# Shaping a nanobody against a TetR/AcrR family regulator

This site on a TetR/AcrR family transcriptional regulator from the Terrabacteria group posed a mixed chemical problem. Glutamates lay among aromatic and aliphatic residues, so a binder had to cover nonpolar surface without burying unpartnered charges. All structures and outcomes here were computed, not measured.

Target sequence: MAPRKYTMDKRKAAVEETRRRIVEATLSLHVEKGAFGTSWQDIAHRADVSVGTVYKHFPSLDELVPACGELVFAISRPPSLEDAPRVFAGAGSLEERLGRLVSEFYDFYERGEPYLEIDHQERKLPAVQEWEAYMRATREGFAREALRALEPDEGTVRVLSALIDLPLFKSFRLHDVGKAEAEKIVRSMLVCWIGGTRGGR

Starting nanobody: QVQLQESGGGLVQPGGSLRLSCAASGDISSIFMMGWYRQSPGKQRELVATIFTSPGNTHVYSVKGRFTISRENAKNAWYLQMNSLKPEDTGVYYCHAILRTGRQSWGQGTQVTVSS

The predicted pose of the binder on its target:
């Protein structure tokens, strides 16, 4: 008969391994079929546990989504506003600044590509709302820094933020436009828009 | 802006325990997630544990079952309890904060050495 302490330690380790399998299964299924198409039964099957075991560890999405989100954050490494001045340091022209802006976010989308899609039901969760607030603030802050010399109004900042958002990147992927070509096209469109509205000549 | 300061690192024997502390100051109300990361010699920084701290909802996740993250709201402090330490746990441990303002903050790191 195993000692009580040994048996408890072994059981504790098995519990934590089960939690890890459930989180990894959830992320894997999100990539394959989206959160909309993923059920608790799918998660249980992928993690090789019962549905009851999944619920025991994660009674609702309020527990599961935060656990998944930090792994996604670690994998995708989103931009941080502390880095914006460094990203644009030494960029003299509007074209170069806009190019660096697009590359910063497109590099991030590539790193996180399998995991960044958020379905409608997930958007209601507090954790998802916090992450979306972070991403909006980051896009707008980087956009504002890219255009700093032009003293942009907030309307222009919001439009620029929208044009460098994930949906356009995914559309390029869907239509077989490679990342490098997509960055070039978006940079050119932004230069034309921003330069045209201010230079107008 | 948030400043983070770790403490509690040091030399410990295999099988021992350590409790790391992370003290935060500044715009603490904007923090919605804290994490502990570690960097072992010759390796990339890797996630150890996280805690989600939205109002009304607090949830934790630990990559390693031997490690537990927790929060003490009254002191604006976060802790990493490390049990059953092994030589491979040797490295520099960093506290990390994610703010809804689009900013992240890292502590300077605290050295943990697990050796006989």
């Amino acid at each position: 008969m195993a000692p009580r302490k040994y048996t408890m330690d072994k059981r504790k380790a098995a519990v934590e391994e089960t939690r890890r399998r459930i989180v990894e299964a959830t992320l894997s299924l999100h990539v394959e079929k989206g959160a909309f198409g993923t059920s608790w039964q799918d998660i249980a099957h992928r993690a090789d546990v019962s549905v009851g075991t999944v619920y025991k560890h994660f009674p609702s999405l309020d527990e599961l989504v935060p656990a998944c989100g930090e792994l996604v954050f670690a994998i995708s490494r989103p931009p941080s506003l502390e880095d914006a001045p460094r990203v644009f340091a030494g960029a003299g022209s509007l074209e170069e600044r806009l190019g660096r802006l697009v590359s910063e976010f497109y590099d991030f989308y590539e790193r996180g590509e399998p995991y960044l899609e958020i379905d409608h039901q997930e958007r209601k969760l507090p954790a998802v709302q916090e992450w979306e607030a972070y991403m909006r603030a980051t896009r707008e802050g980087f956009a504002r820094e890219a255009l700093r010399a032009l003293e942009p109004d907030e309307g222009t900042v919001r439009v620029l933020s929208a044009l460098i958002d994930l949906p356009l990147f995914k559309s390029f992927r869907l239509h077989d436009v490679g990342k490098a070509e997509a960055e070039k096209i978006v940079r050119s469109m932004l230069v034309c828009w921003i330069g045209g509205t201010r230079g107008g000549r | 802006q948030v400043q983070l300061q770790e403490s509690g690192g040091g030399l410990v024997q295999p099988g021992g325990s350590l409790r790391l502390s992370c003290a935060a100051s500044g715009d603490i109300s904007s923090i919605f997630m804290m994490g502990w990361y570690r960097q072992s010699p010759g390796k990339q920084r890797e996630l150890v544990a996280t805690i989600f701290t939205s109002p009304g909802n607090t949830h934790v996740y630990s990559v390693k079952g031997r490690f537990t993250i927790s929060r003490e709201n009254a002191k604006n402090a976060w802790y990493l309890q490390m049990n059953s330490l092994k030589p491979e746990d040797t490295g520099v441990y960093y506290c990390h904060a994610i703010l809804r303002t689009g900013r992240q903050s890292w502590g300077q790191g605290t050295q943990v050495t697990v050796s006989s």

Numbering runs sequentially along each chain, without an antibody scheme. Every mutation was made in the incumbent, the best nanobody up to that point.

## 1. R100K and R103F

In CDR3, R100 formed a salt bridge with target E130, and R103 lay against target L81 and E82. The variant ranked higher and became the incumbent. K100 only grazed the target, F103 kept the old partners, and binder Y37 gained target A74. A phenyl ring may have suited the leucine better, although neither mutation was isolated.

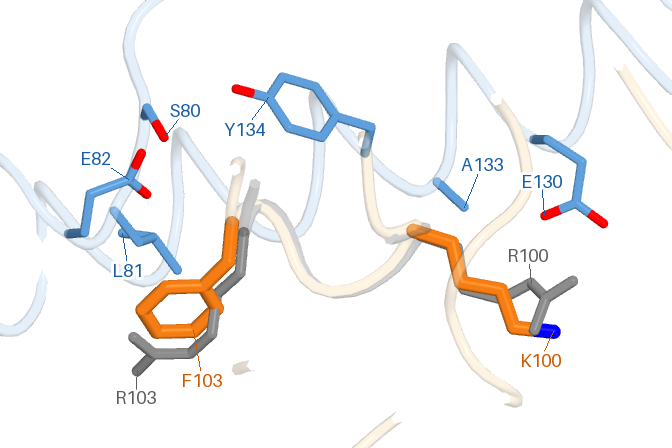
R103F and R100K near target L81, E82 and E130, with old side chains gray, new ones orange and target residues blue. In every panel, a dashed line is a polar contact in that particular model; the description keeps to bonds found in a majority of the models.

## 2. G35K and T50D

G35 in CDR1 had no stable contact, while T50 in CDR2 rested on target E70. The predicted effect was strongly negative. K35 scarcely reached target F73, and D50 put negative charge beside target E70. Repulsion was a likely cause, perhaps compounded by the lysine's bulk.

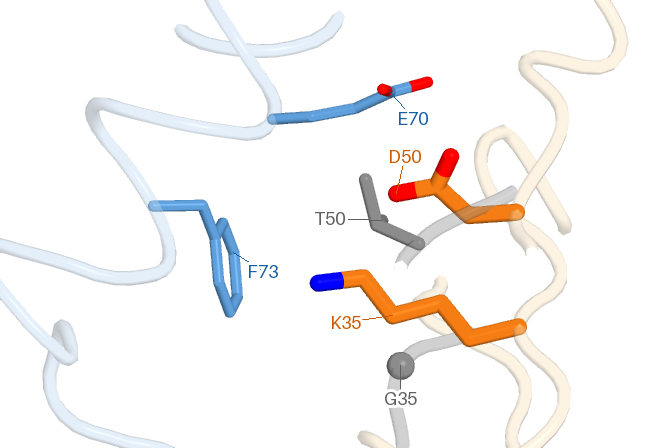
T50D and G35K near target E70 and F73.

## 3. S54Y and S105H

S54 in CDR2 brushed target P126, and S105 in CDR3 brushed target E82. The ranking hardly moved, so the incumbent stayed. Y54 settled against target P126 and A127, while H105 remained peripheral. Lost framework contacts with target R19 and V23 may have offset any gain.

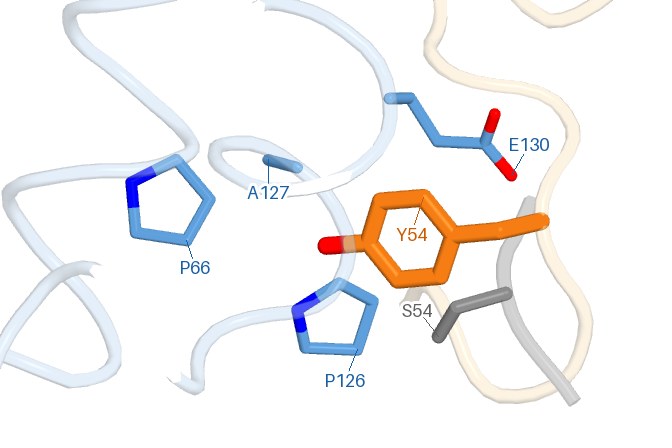
S54Y near target P126 and A127.

## 4. F52W and T101V

F52 in CDR2 touched target P66, P126, A127 and E130, whereas T101 in CDR3 skimmed target L81 and A137. The variant ranked far lower. W52 hydrogen-bonded to target E130 and, through its backbone, E70, but lost P126; V101 stayed marginal. These contacts did not explain so large a drop.

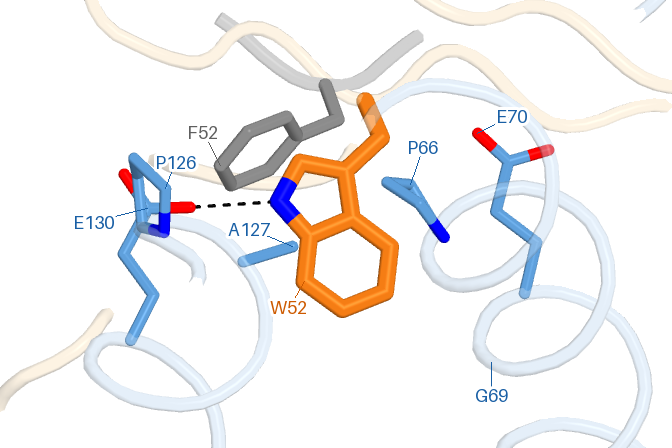
F52W near target P66, E70, A127 and E130.

## 5. I98L and G102T

Within CDR3, I98 sat against target F73 and Y134, and G102 shared a backbone hydrogen bond with target L81. The pair was predicted to impair binding severely. No reliable complex emerged, leaving altered branching at 98 and crowding at 102 as possibilities only.

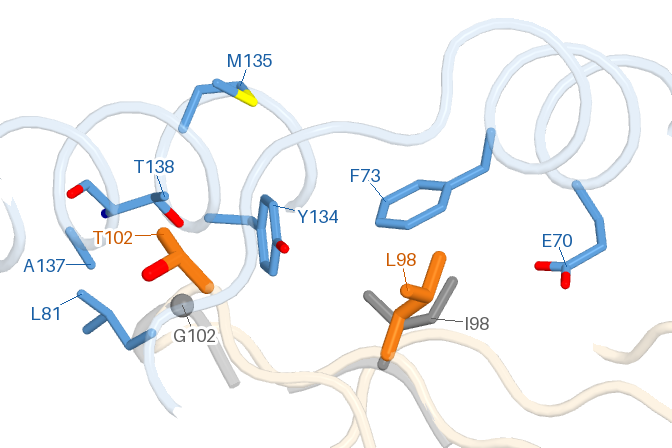
G102T and I98L overlaid on the earlier pose, near target F73, L81 and Y134.

## 6. S54G and Q104I

Binder S54 grazed target P126. Q104 in CDR3 hydrogen-bonded to target Y134 and, through its backbone, to target S80 and E82. This variant ranked far lower and could not be placed with confidence. Losing the glutamine amide seemed the likelier cause, since isoleucine's side chain cannot hydrogen-bond.

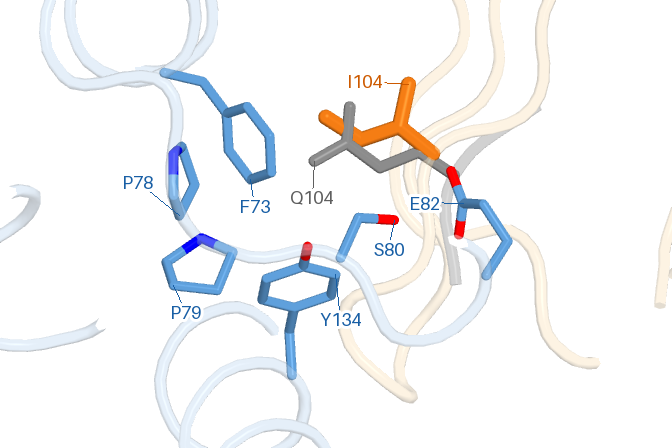
Q104I overlaid on the earlier pose, near target S80, E82 and Y134.

## 7. M33R and T58F

M33 in CDR1 leaned on target E70, while T58 in CDR2 had no lasting partner. Predicted to bind more tightly, the variant became the incumbent. R33 formed a salt bridge with target E70, F58 remained unengaged, and binder F32 gained target W131. Charge pairing was the plausible benefit, though an indirect contribution from T58F remained possible.

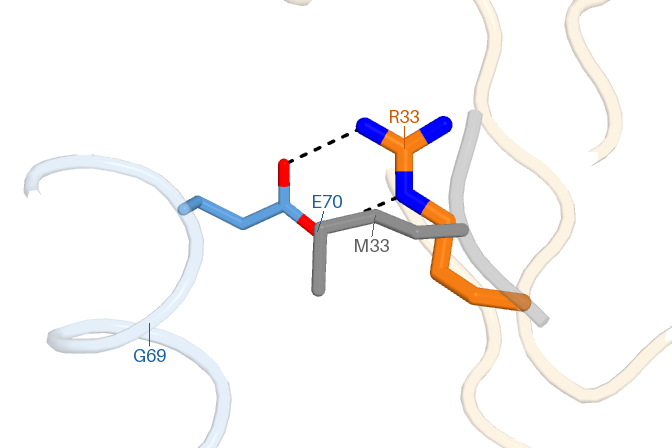
M33R near target G69 and E70.

## 8. F32G and F103T

F32 in CDR1 covered target E130, W131 and Y134, and binder F103 met target L81 and E82. The predicted effect was sharply negative, with no dependable binding geometry. Removing both rings probably sacrificed too much nonpolar packing.

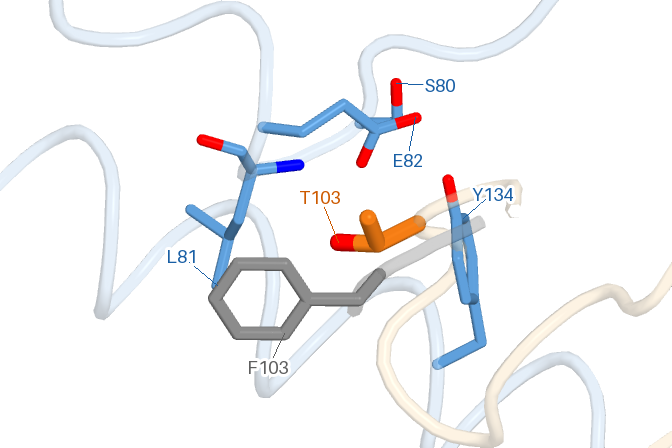
F103T overlaid on the earlier pose, near target L81 and E82.

## 9. L99G and K100S

In CDR3, L99 lightly touched target Y134, and K100 skirted target E130, A133, Y134 and A137. The variant ranked lower. Both replacements stayed marginal, while framework contacts shifted and binder K64 lost a salt bridge with target E16. A looser loop or reduced positive charge may have been responsible.

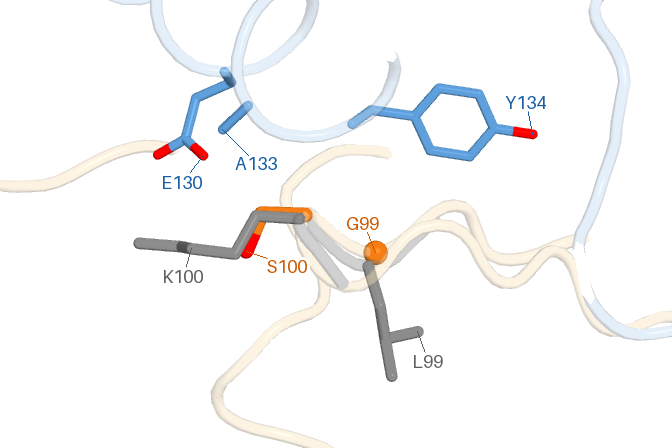
K100S and L99G near target E130, A133 and Y134.

## 10. F32Y and T101S

Binder F32 nestled against target E130, W131 and Y134, while binder T101 hardly reached target L81 and A137. The variant was predicted to bind far more weakly, and its placement was uncertain. A poorly accommodated tyrosine hydroxyl or an altered CDR3 shape was conceivable, but no contacts could settle this.

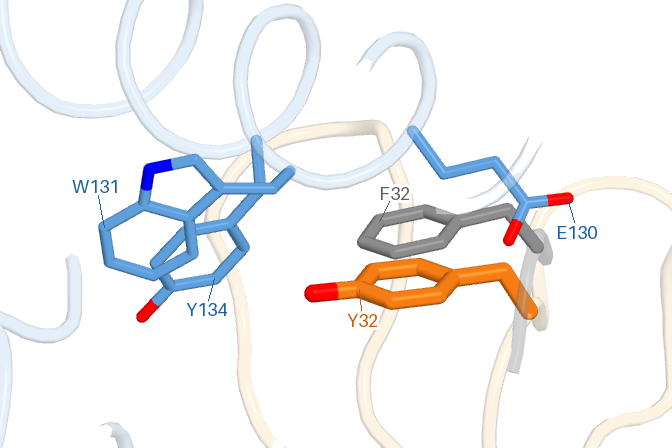
F32Y near target E130, W131 and Y134.

## 11. L99V and G102Y

Binder L99 brushed target Y134, and binder G102 bonded to the backbone of target L81. The variant ranked far lower and yielded no trustworthy complex. Tyrosine may have obstructed the close backbone approach that glycine allowed.

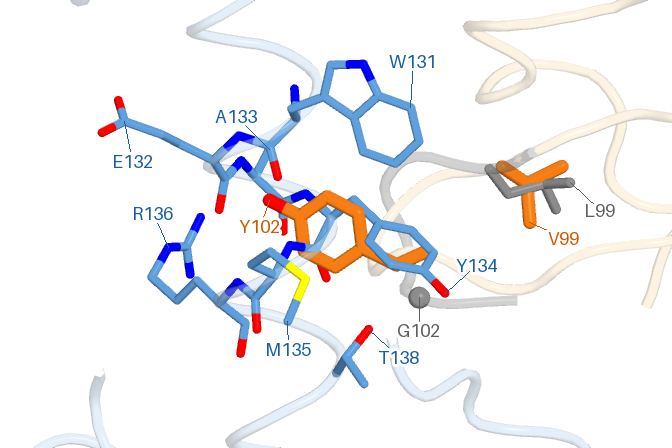
G102Y and L99V overlaid on the earlier pose, near target Y134, M135 and T138.

## 12. P55G and F58Y

In CDR2, P55 grazed target E130, and F58 had no consistent contact. The mutations were predicted to improve binding and were carried forward. G55 sat clear of the target, while Y58 lay against target P66, A67 and E70. Binder T50 gained a hydrogen bond to target E70, and binder K64 a salt bridge with target E63. Removing proline may have let the loop resettle, although the tyrosine could also have contributed.

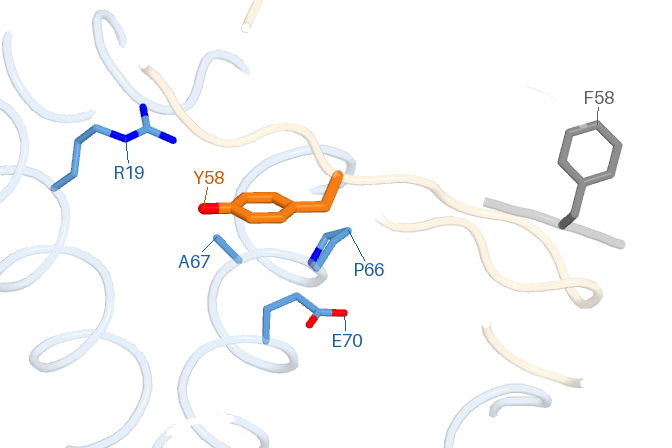
F58Y near target P66, A67 and E70, with the old binder overlaid on the new pose.

## 13. L99F and Q104E

Binder L99 skimmed target Y134, while binder Q104 engaged target S80, E82 and Y134. The predicted effect was large and negative. F99 remained peripheral; E104 hydrogen-bonded to target S80 but lost the bonds to E82 and Y134. An added carboxylate probably suited this acidic neighborhood poorly.

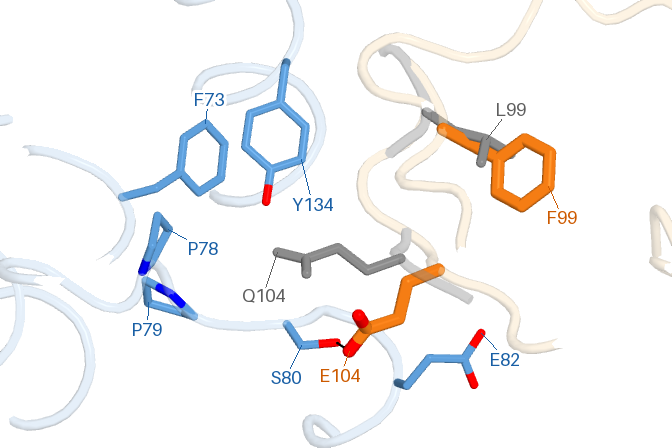
Q104E and L99F near target S80, E82 and Y134.

## 14. T50S and S54G

Binder T50 touched and hydrogen-bonded to target E70, and binder S54 skirted target P126, A127 and E130. Predicted binding was essentially unchanged, and the incumbent was retained. S50 preserved the hydrogen bond, while G54 had no stable contact. The hydroxyl at 50 apparently mattered more than the methyl.

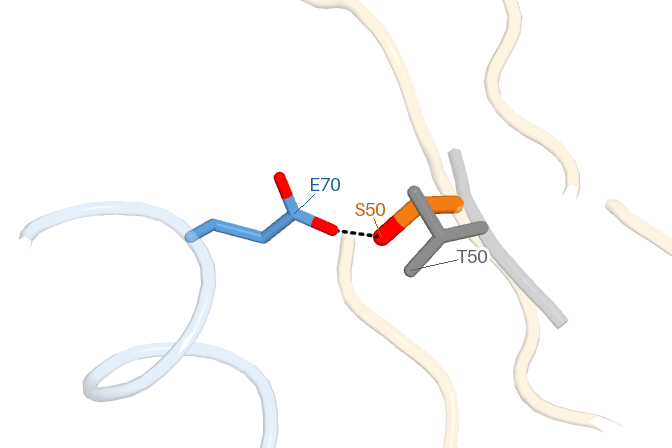
T50S beside target E70.

## 15. F52V and G102Y

Binder F52 now rested on target A127 and W131, and binder G102 still bonded to target L81. The variant ranked far lower, without a credible docking arrangement. Lost aromatic packing, crowding at 102, or both could have been responsible.

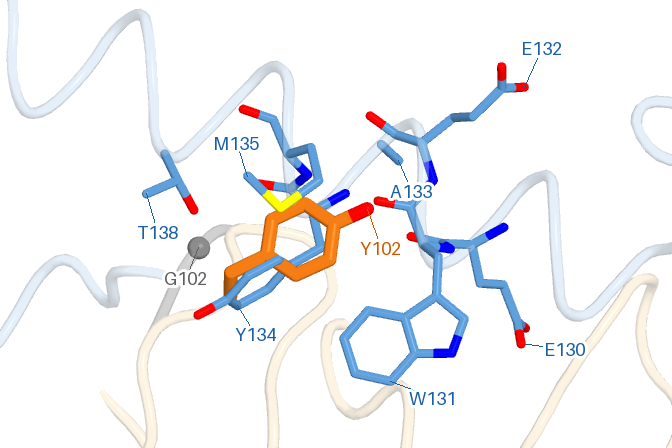
G102Y overlaid on the earlier pose, near target Y134, M135 and T138.

## 16. Y58F and G102S

Binder Y58 contacted target P66, A67 and E70, while binder G102 held the backbone of target L81. The variant was predicted to bind more weakly. Yet F58 kept the same partners, and S102 retained the backbone bond while adding hydrogen bonds to target L81 and T138. The contacts did not explain the decline.

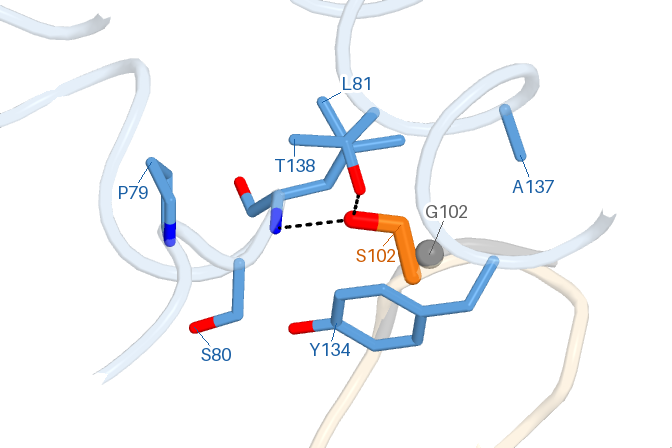
G102S near target L81, Y134, A137 and T138.

## The resulting design

Variant 12 was the best overall, ranking far higher than the start, with a confidently predicted interface. It carried M33R, P55G, T58Y, R100K and R103F.

Final nanobody: QVQLQESGGGLVQPGGSLRLSCAASGDISSIFRMGWYRQSPGKQRELVATIFTSGGNYHVYSVKGRFTISRENAKNAWYLQMNSLKPEDTGVYYCHAILKTGFQSWGQGTQVTVSS

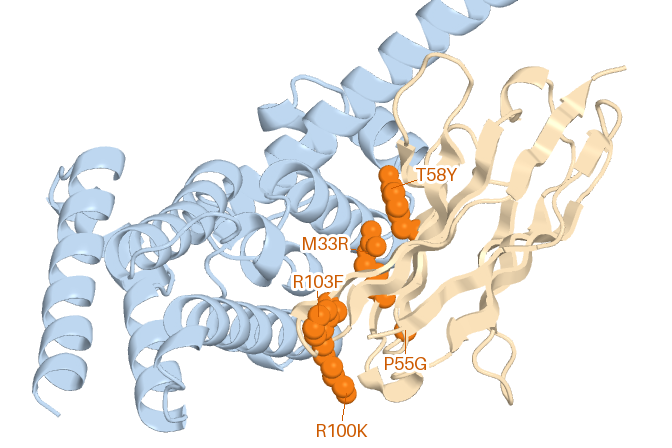
The final complex, with the target pale blue, the binder pale orange and side chains that differ from the start as orange spheres.

## What the target wanted

Around target E70, the predictions favored a binder with arginine at 33, a small hydroxyl-bearing residue at 50, and tyrosine at 58 accompanied by glycine at 55. Binder F32, F52 and I98 supplied nonpolar cover for the patch formed by target F73, W131 and Y134. Along target S80 to E82, the preferred CDR3 offered glycine at 102 for backbone pairing, phenylalanine at 103 for packing, and a neutral amide at 104 that bonded to target Y134. Binder position 54 appeared tolerant.

Because mutations came in pairs, individual preferences remained inferences. With that limit, the predictions argued against acids at binder positions 50 and 104, any side chain at 102, and even conservative changes at 32, 52 and 98.